# Designing a minibinder for Actin-related protein 2/3 complex subunit 5A

The target is Actin-related protein 2/3 complex subunit 5A from Mesangiospermae.

Target sequence: MAEFVEADNAEAIIARIETKSRKIESLLKQYKHVEALKTALEGSPPKTRDERCKSANWIVVHRALMAIKDIDGMLNALDVEYYDILMKYLYRGLSTGDRPTCDQCLKIHEKLTERAGLGCILRCLTDTINTV

Starting binder: MTREEKIEVAKELARRIKKSPKLSPVARSVGRLLLALMEEEDLSDEQLEIVYDFIKAYAERLEQ

The predicted pose of the binder on its target:
């Protein structure tokens, strides 16, 4: 079974997330919204089953997601390897029930699906290992 | 709501999404995909929650 990550304890993972969070805050102050989201998605999801780490990373990703105004521009700039990661966070946002978050996630979801195809959705819903 | 009730609600909402003239072709295709997953896959409770939350959010859009 669990052949899983050795490695980093939750404190180390959270410290890296906090470093990423500070960089994202700086980028957002400079109105570099797409770079903030790319930074948030780097190293995501954290390789852990610890909910504290997953929630901490979600907070960081959520901040960057909500800053995006030009969704097409963001998707043009994002490497395609991050499409599946982004889709997973969109589904996490939809699970919050927070109306502004859900509205943003649905807007991004539609455009991401146009680019990435239905397979992206399928991979996100069936991946039980790299969960966000 | 029971798991079975949640599945039936989600299927009905997905059918409405699939057929809605107010939604884009992409959104209707997503509705068809999610309906097929619920009919042909034995989704975990976690997967079902994700699908349900998504479908509910889209159904709210139909009411705008």

All structures and binding outcomes here are computed predictions, not measurements.

## Helices 2 and 3

Step 1. If V51->I, in the binder's helix 3, is the only difference from the starting design, does binding stay the same?

Prediction: No, it decreases. Both valine and isoleucine rest against the target's L125, so the extra carbon finds no new partner. The contacts do not explain the drop. The starting design remains the current lead.

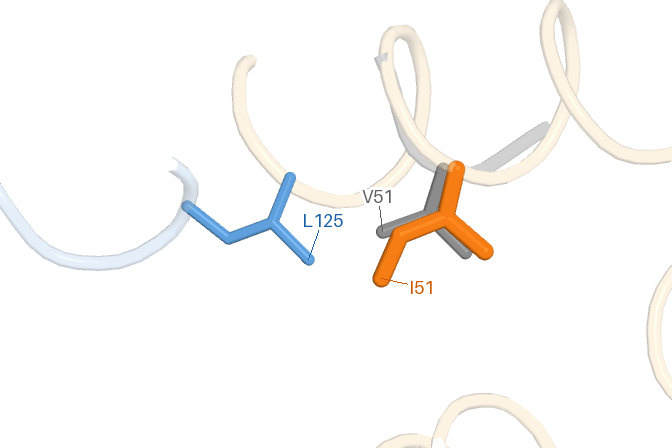
V51->I beside target L125, with the old side chain in gray, the new one in orange and the target in blue. Here and below, any dashes link polar atoms that lie close in one sampled model; the description keeps to bonds found in a majority of the models.

Step 2. Given D53->N in helix 3, does the binder hold the target more firmly?

Prediction: Yes, more firmly. Aspartate and asparagine both lie against target S95. The mutation keeps the shape of the side chain and removes its negative charge, so a neutral group may simply be easier to shield from water here. N53 is carried forward in the current lead.

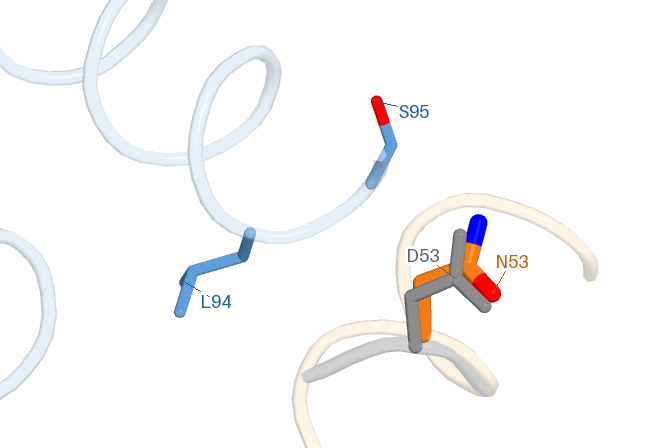
D53->N near target L94 and S95.

Step 3. Is the V30->I variant, altered in helix 2, a stronger binder?

Prediction: Yes, stronger. Valine touches target H109 and I121, and isoleucine keeps both while also reaching T113. The longer branched side chain probably fills the space among them more completely. I30 joins N53 in the current lead.

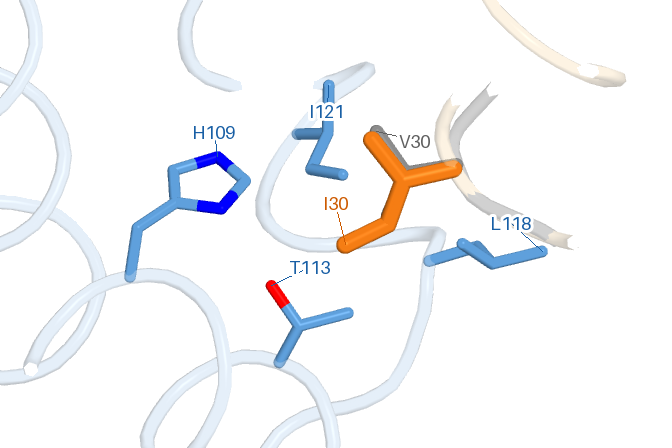
V30->I among target H109, T113, L118 and I121.

Step 4. Does Y58->F in helix 3 tend to improve or spoil binding?

Prediction: It spoils it badly. Either ring sits against target L106, but two contacts disappear elsewhere: binder V26 with target E110, and binder A57 with target C102. Phenylalanine lacks only tyrosine's hydroxyl, which suggests that this group helps seat the binder, although the contact with L106 does not show how. Y58 stays.

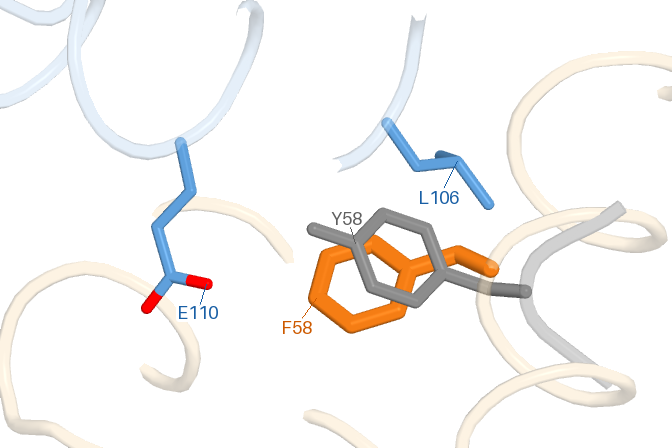
Y58->F beside target L106 and E110.

Step 5. Is I30->L in helix 2, together with F54->T in helix 3, an improvement or a regression over the current lead?

Prediction: A large regression. In the current lead, I30 meets target H109, T113 and I121, while F54 lies against target Y91, L94, L106 and H109. The variant cannot be placed reliably on the target, so its contacts are unknown. Leucine branches differently from isoleucine, and threonine is much smaller and more polar than phenylalanine. Either could disturb the packing, and neither is kept.

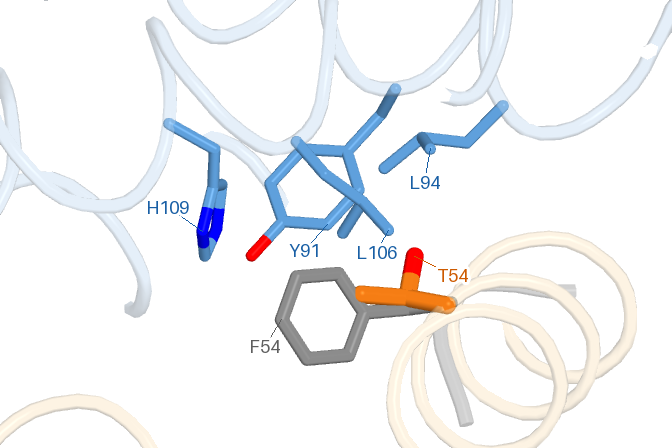
F54->T with target Y91, L94, L106 and H109.

## The loop and helix 2

Step 6. If S24->Y, in the loop before helix 2, is the only difference from the current lead, does binding remain the same?

Prediction: No, it falls sharply. Serine forms a hydrogen bond with target E110, whereas tyrosine only grazes that residue. Both carry a hydroxyl, but tyrosine holds it much farther from the backbone, probably too far out to make the same bond. S24 stays.

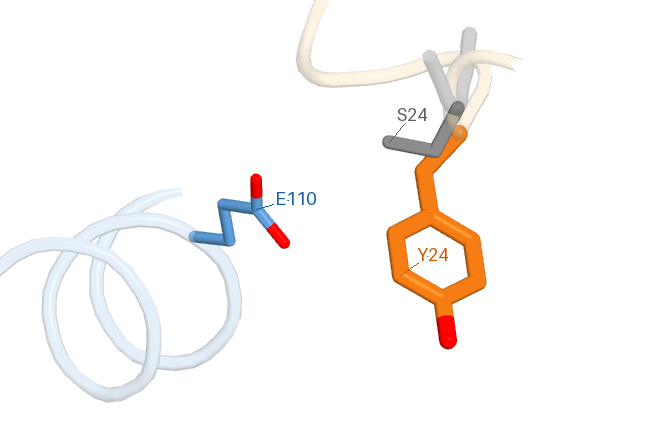
S24->Y next to target E110.

Step 7. With I30->K in helix 2 and E46->N in helix 3, does the binder grip the target more firmly?

Prediction: No, far less firmly. Beforehand, I30 nestles among target H109, T113 and I121, and binder E46 has no lasting contact with the target. Afterward, no dependable arrangement of the complex emerges. A charged lysine in a largely nonpolar site is the likelier cause, but the two mutations are not tested separately. Both are dropped.

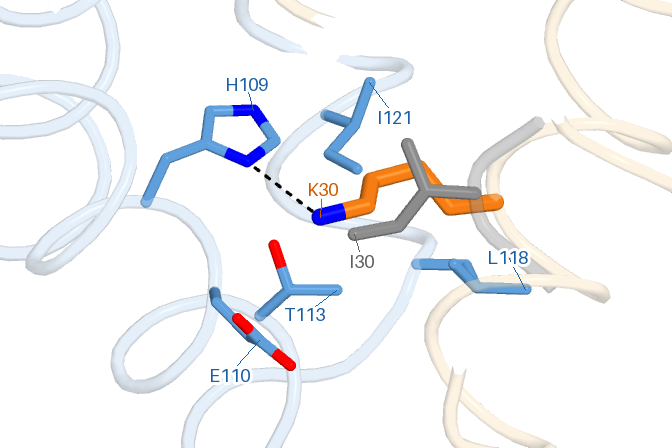
I30->K with target H109, E110, T113, L118 and I121.

Step 8. Is the variant with I30->T and L33->F, both in helix 2, a stronger binder?

Prediction: No, it binds about as well. Where isoleucine fits closely against target H109, T113 and I121, threonine only brushes these and L118. F33 keeps leucine's contacts with target L118, I121 and L122. Elsewhere, binder R61 gains a salt bridge to target E110, and binder L37 loses touch with target L122. Gains and losses may cancel, and the current lead is unchanged.

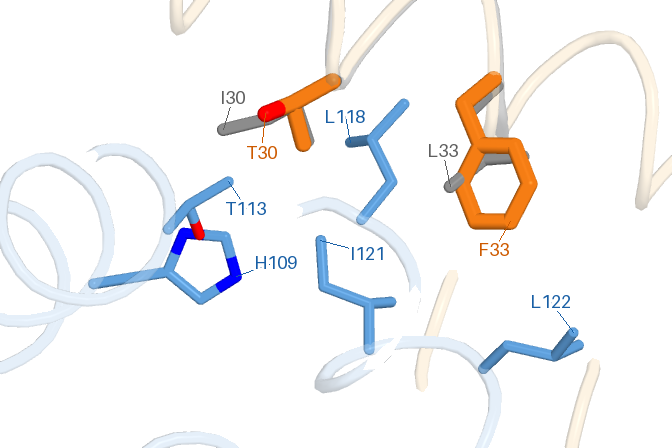
I30->T and L33->F facing target H109, T113, L118, I121 and L122.

## The nonpolar face

Step 9. Do I7->L in helix 1 and F54->L in helix 3 together tend to improve or spoil binding?

Prediction: They improve it greatly. Position 7 has no stable target contact in either form. L54 keeps phenylalanine's contacts with target Y91, L94 and H109 but gives up L106. Around it, binder Y58 gains a hydrogen bond to target H109, and binder Q47 settles against target L125. Binder N53 shifts from target S95 to L94, and binder A57 leaves target C102.

Leucine is smaller than phenylalanine yet, unlike threonine, wholly nonpolar, so it may let helix 3 sit better. L7 could also contribute through the binder's own fold, and the credit cannot be divided. Both mutations enter the current lead.

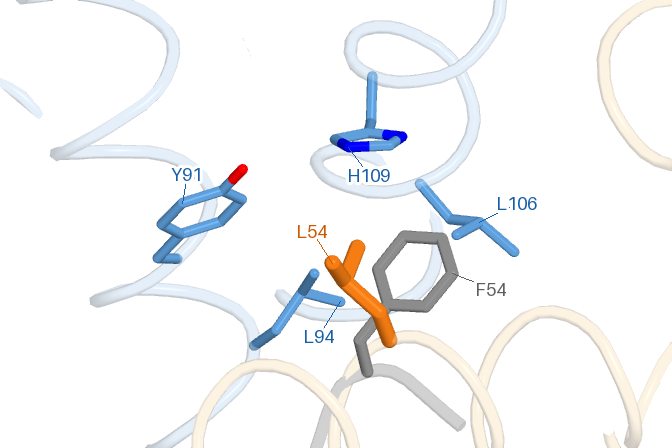
F54->L among target Y91, L94, L106 and H109.

Step 10. For binding, is L37->F in helix 2 an improvement or a regression?

Prediction: Neither; it performs on par. Leucine touches target L122, and the larger ring reaches L125 too. Binder S29 gains contact with target L118, while binder Q47 loses its packing against target L125 and binder V26 leaves target E110. Binder E60 also moves away from the like charge of target D103. The ring seems to trade one set of contacts for another, and L37 stays.

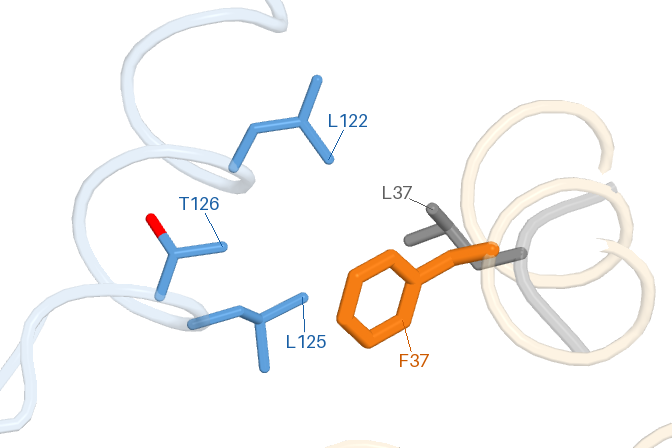
L37->F near target L122, L125 and T126.

Step 11. If I30->E in helix 2 is the sole change to the current lead, is binding the same?

Prediction: No, it decreases steeply. Glutamate still touches target H109 and I121, and even forms a hydrogen bond to H109, but it loses T113. Binder V26, L33 and Q47 also lose their packing against target E110, I121 and L125, respectively. Burying a charge probably costs more than the hydrogen bond repays, which also fits the lysine result in step 7. I30 stays.

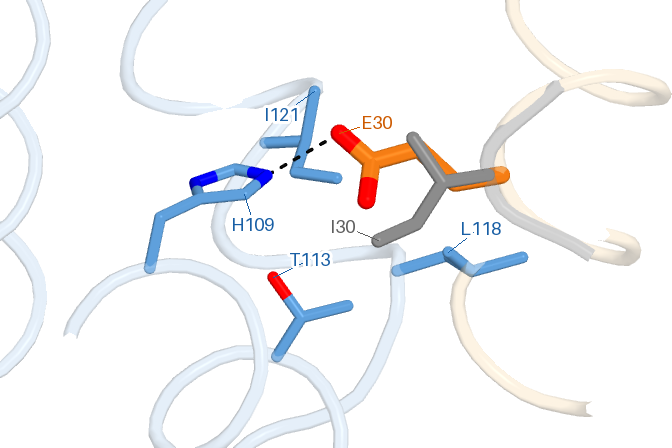
I30->E among target H109, T113, L118 and I121.

Step 12. With L33->F alone in helix 2, does the binder hold on more firmly?

Prediction: No, about as firmly as before. Leucine covers target L118, I121 and L122. Phenylalanine keeps the first two, and binder L37 also loses L122. This nonpolar patch appears to accept a ring without rewarding the added bulk. The current lead keeps L33.

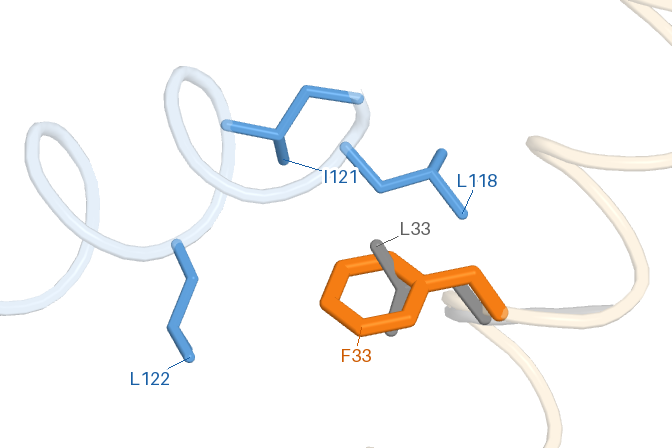
L33->F beside target L118, I121 and L122.

## Helix 1 and the rim of the interface

Step 13. Does A10->S in helix 1 make a stronger binder?

Prediction: No, it binds about as well. Neither alanine nor serine makes a persistent contact with the target. A salt bridge appears elsewhere, between binder E60 and target R99, with no clear benefit, perhaps because water competes for charges at the rim. The mutation is not kept.

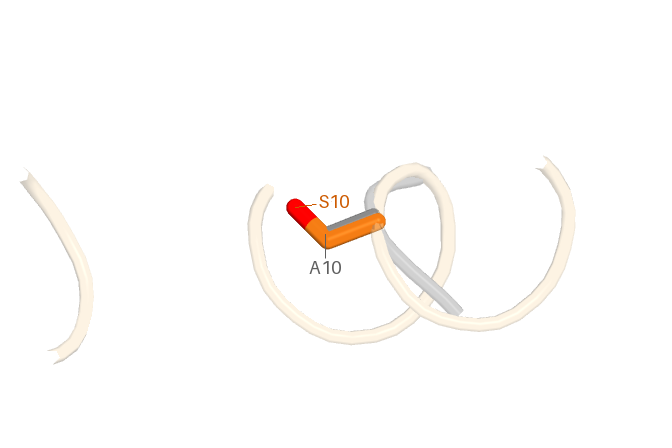
A10->S, with no target residue close enough to draw.

Step 14. Does K19->G in helix 1 tend to help or harm binding?

Prediction: It seems to do neither. Position 19 does not engage the target before or after. Glycine often destabilizes a helix, but no such cost shows in the predicted binding. K19 stays.

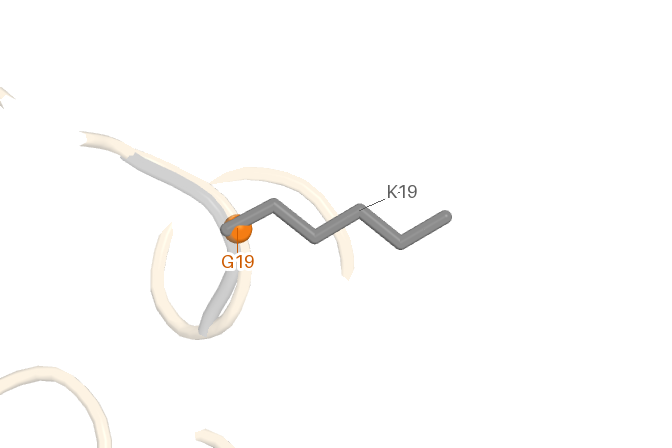
K19->G, with no target residue near enough to show.

Step 15. Are A27->H in helix 2 and R61->Y in helix 3 together an improvement or a regression over the current lead?

Prediction: A large regression. A27 hardly reaches target E110, whereas histidine presses against it and forms a hydrogen bond. Y61 keeps arginine's contact with target L106 but cannot replace its salt bridge to E110. Binder Y58 loses both its packing against E110 and its hydrogen bond to that residue's backbone, and binder Q47 no longer packs against target L125.

The new bond apparently fails to make up for the disrupted network around E110, though neither mutation can be blamed alone. Both are dropped.

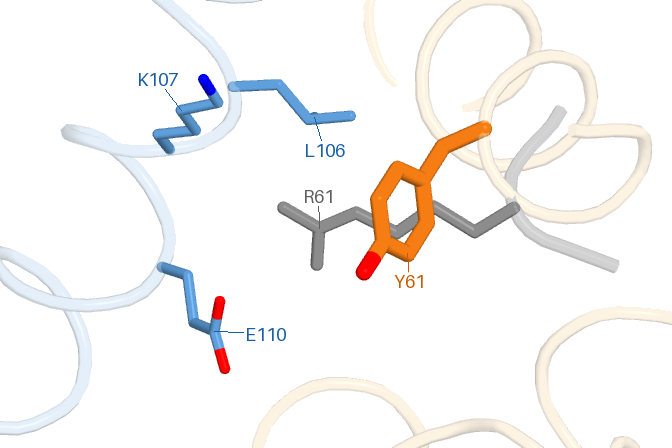
R61->Y near target L106, K107 and E110.

Step 16. If K19->G in helix 1 and L62->I in helix 3 are the only differences from the current lead, does binding remain the same?

Prediction: Yes, about the same. Neither position has a steady partner on the target in either form. Binder V26 loses contact with target E110, while binder E60 draws away from the similarly charged target D103. These shifts may be minor or may offset each other. The current lead is unchanged.

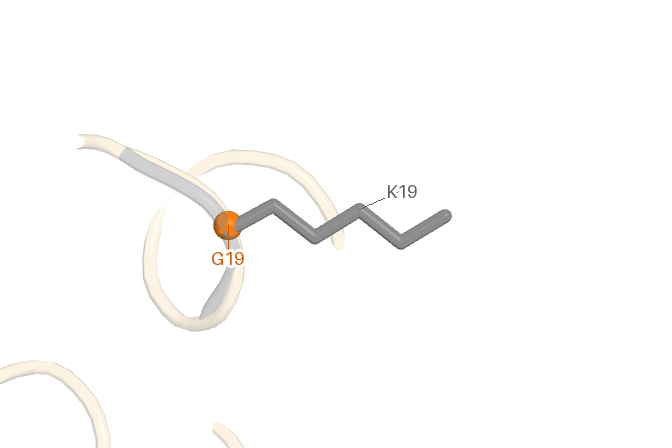
K19->G, with no target residue within drawing range.

Step 17. Given V26->T and L33->F in helix 2, does the binder hold the target more firmly?

Prediction: No, about as firmly as before. Threonine resembles valine in shape and keeps its contacts with target E110 and E114, though not T113. As in step 12, F33 lies against target L118 and I121, and both it and binder L37 lose target L122. The polar neighbors of position 26 may make a hydroxyl acceptable there. Neither mutation is carried forward.

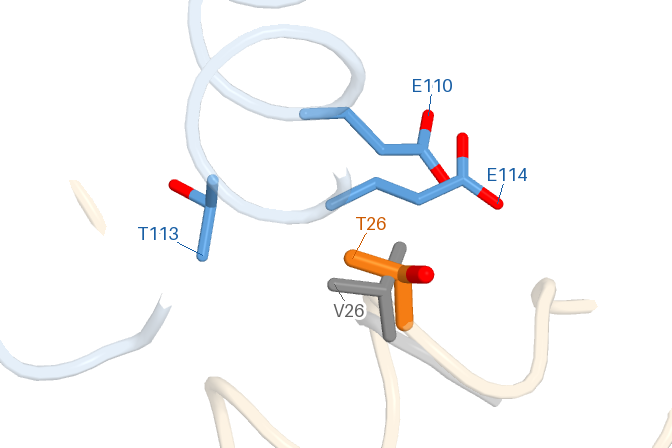
V26->T beside target E110, T113 and E114.

## The whole interface

The best design overall comes from step 9 and carries I7->L, V30->I, D53->N and F54->L. It is predicted to bind far better than the starting design, and its interface is modelled with confidence.

Final binder: MTREEKLEVAKELARRIKKSPKLSPVARSIGRLLLALMEEEDLSDEQLEIVYNLIKAYAERLEQ

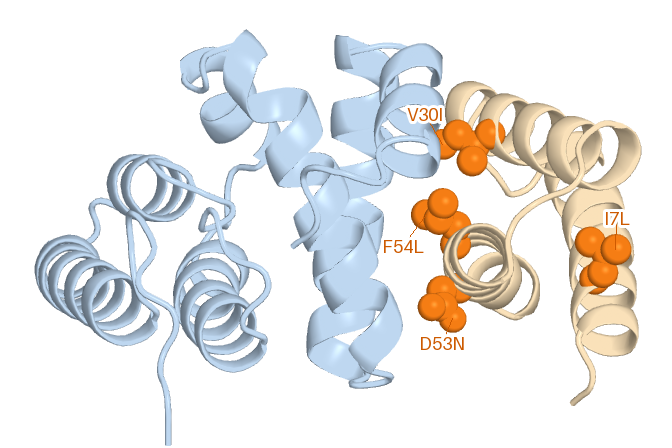
The final complex, with the target in pale blue, the binder in pale orange and the side chains that differ from the start as orange spheres.

The predictions favor a nonpolar center built from medium-sized aliphatic side chains. Binder I30 fits among target H109, T113 and I121, and binder L54, introduced together with L7, meets target Y91, L94 and H109. Binder L33, L37, I50 and V51 cover the target's patch of L118, I121, L122 and L125. Extra bulk brings no predicted gain there: phenylalanine at 33 or 37 is neutral, and isoleucine at 51 is worse.

Around that center, the predictions favor specific polar partners for target E110: a short hydroxyl side chain at binder position 24, arginine at 61 for the salt bridge, and tyrosine at 58, which hydrogen-bonds to the E110 backbone and to target H109. At binder position 53, they prefer neutral asparagine to aspartate.

The changes to avoid, on these predictions, are a charge at binder position 30, a bulky ring at 24 and loss of the hydroxyl at 58. The same goes for I30->L with F54->T and for A27->H with R61->Y, each tested only as a pair.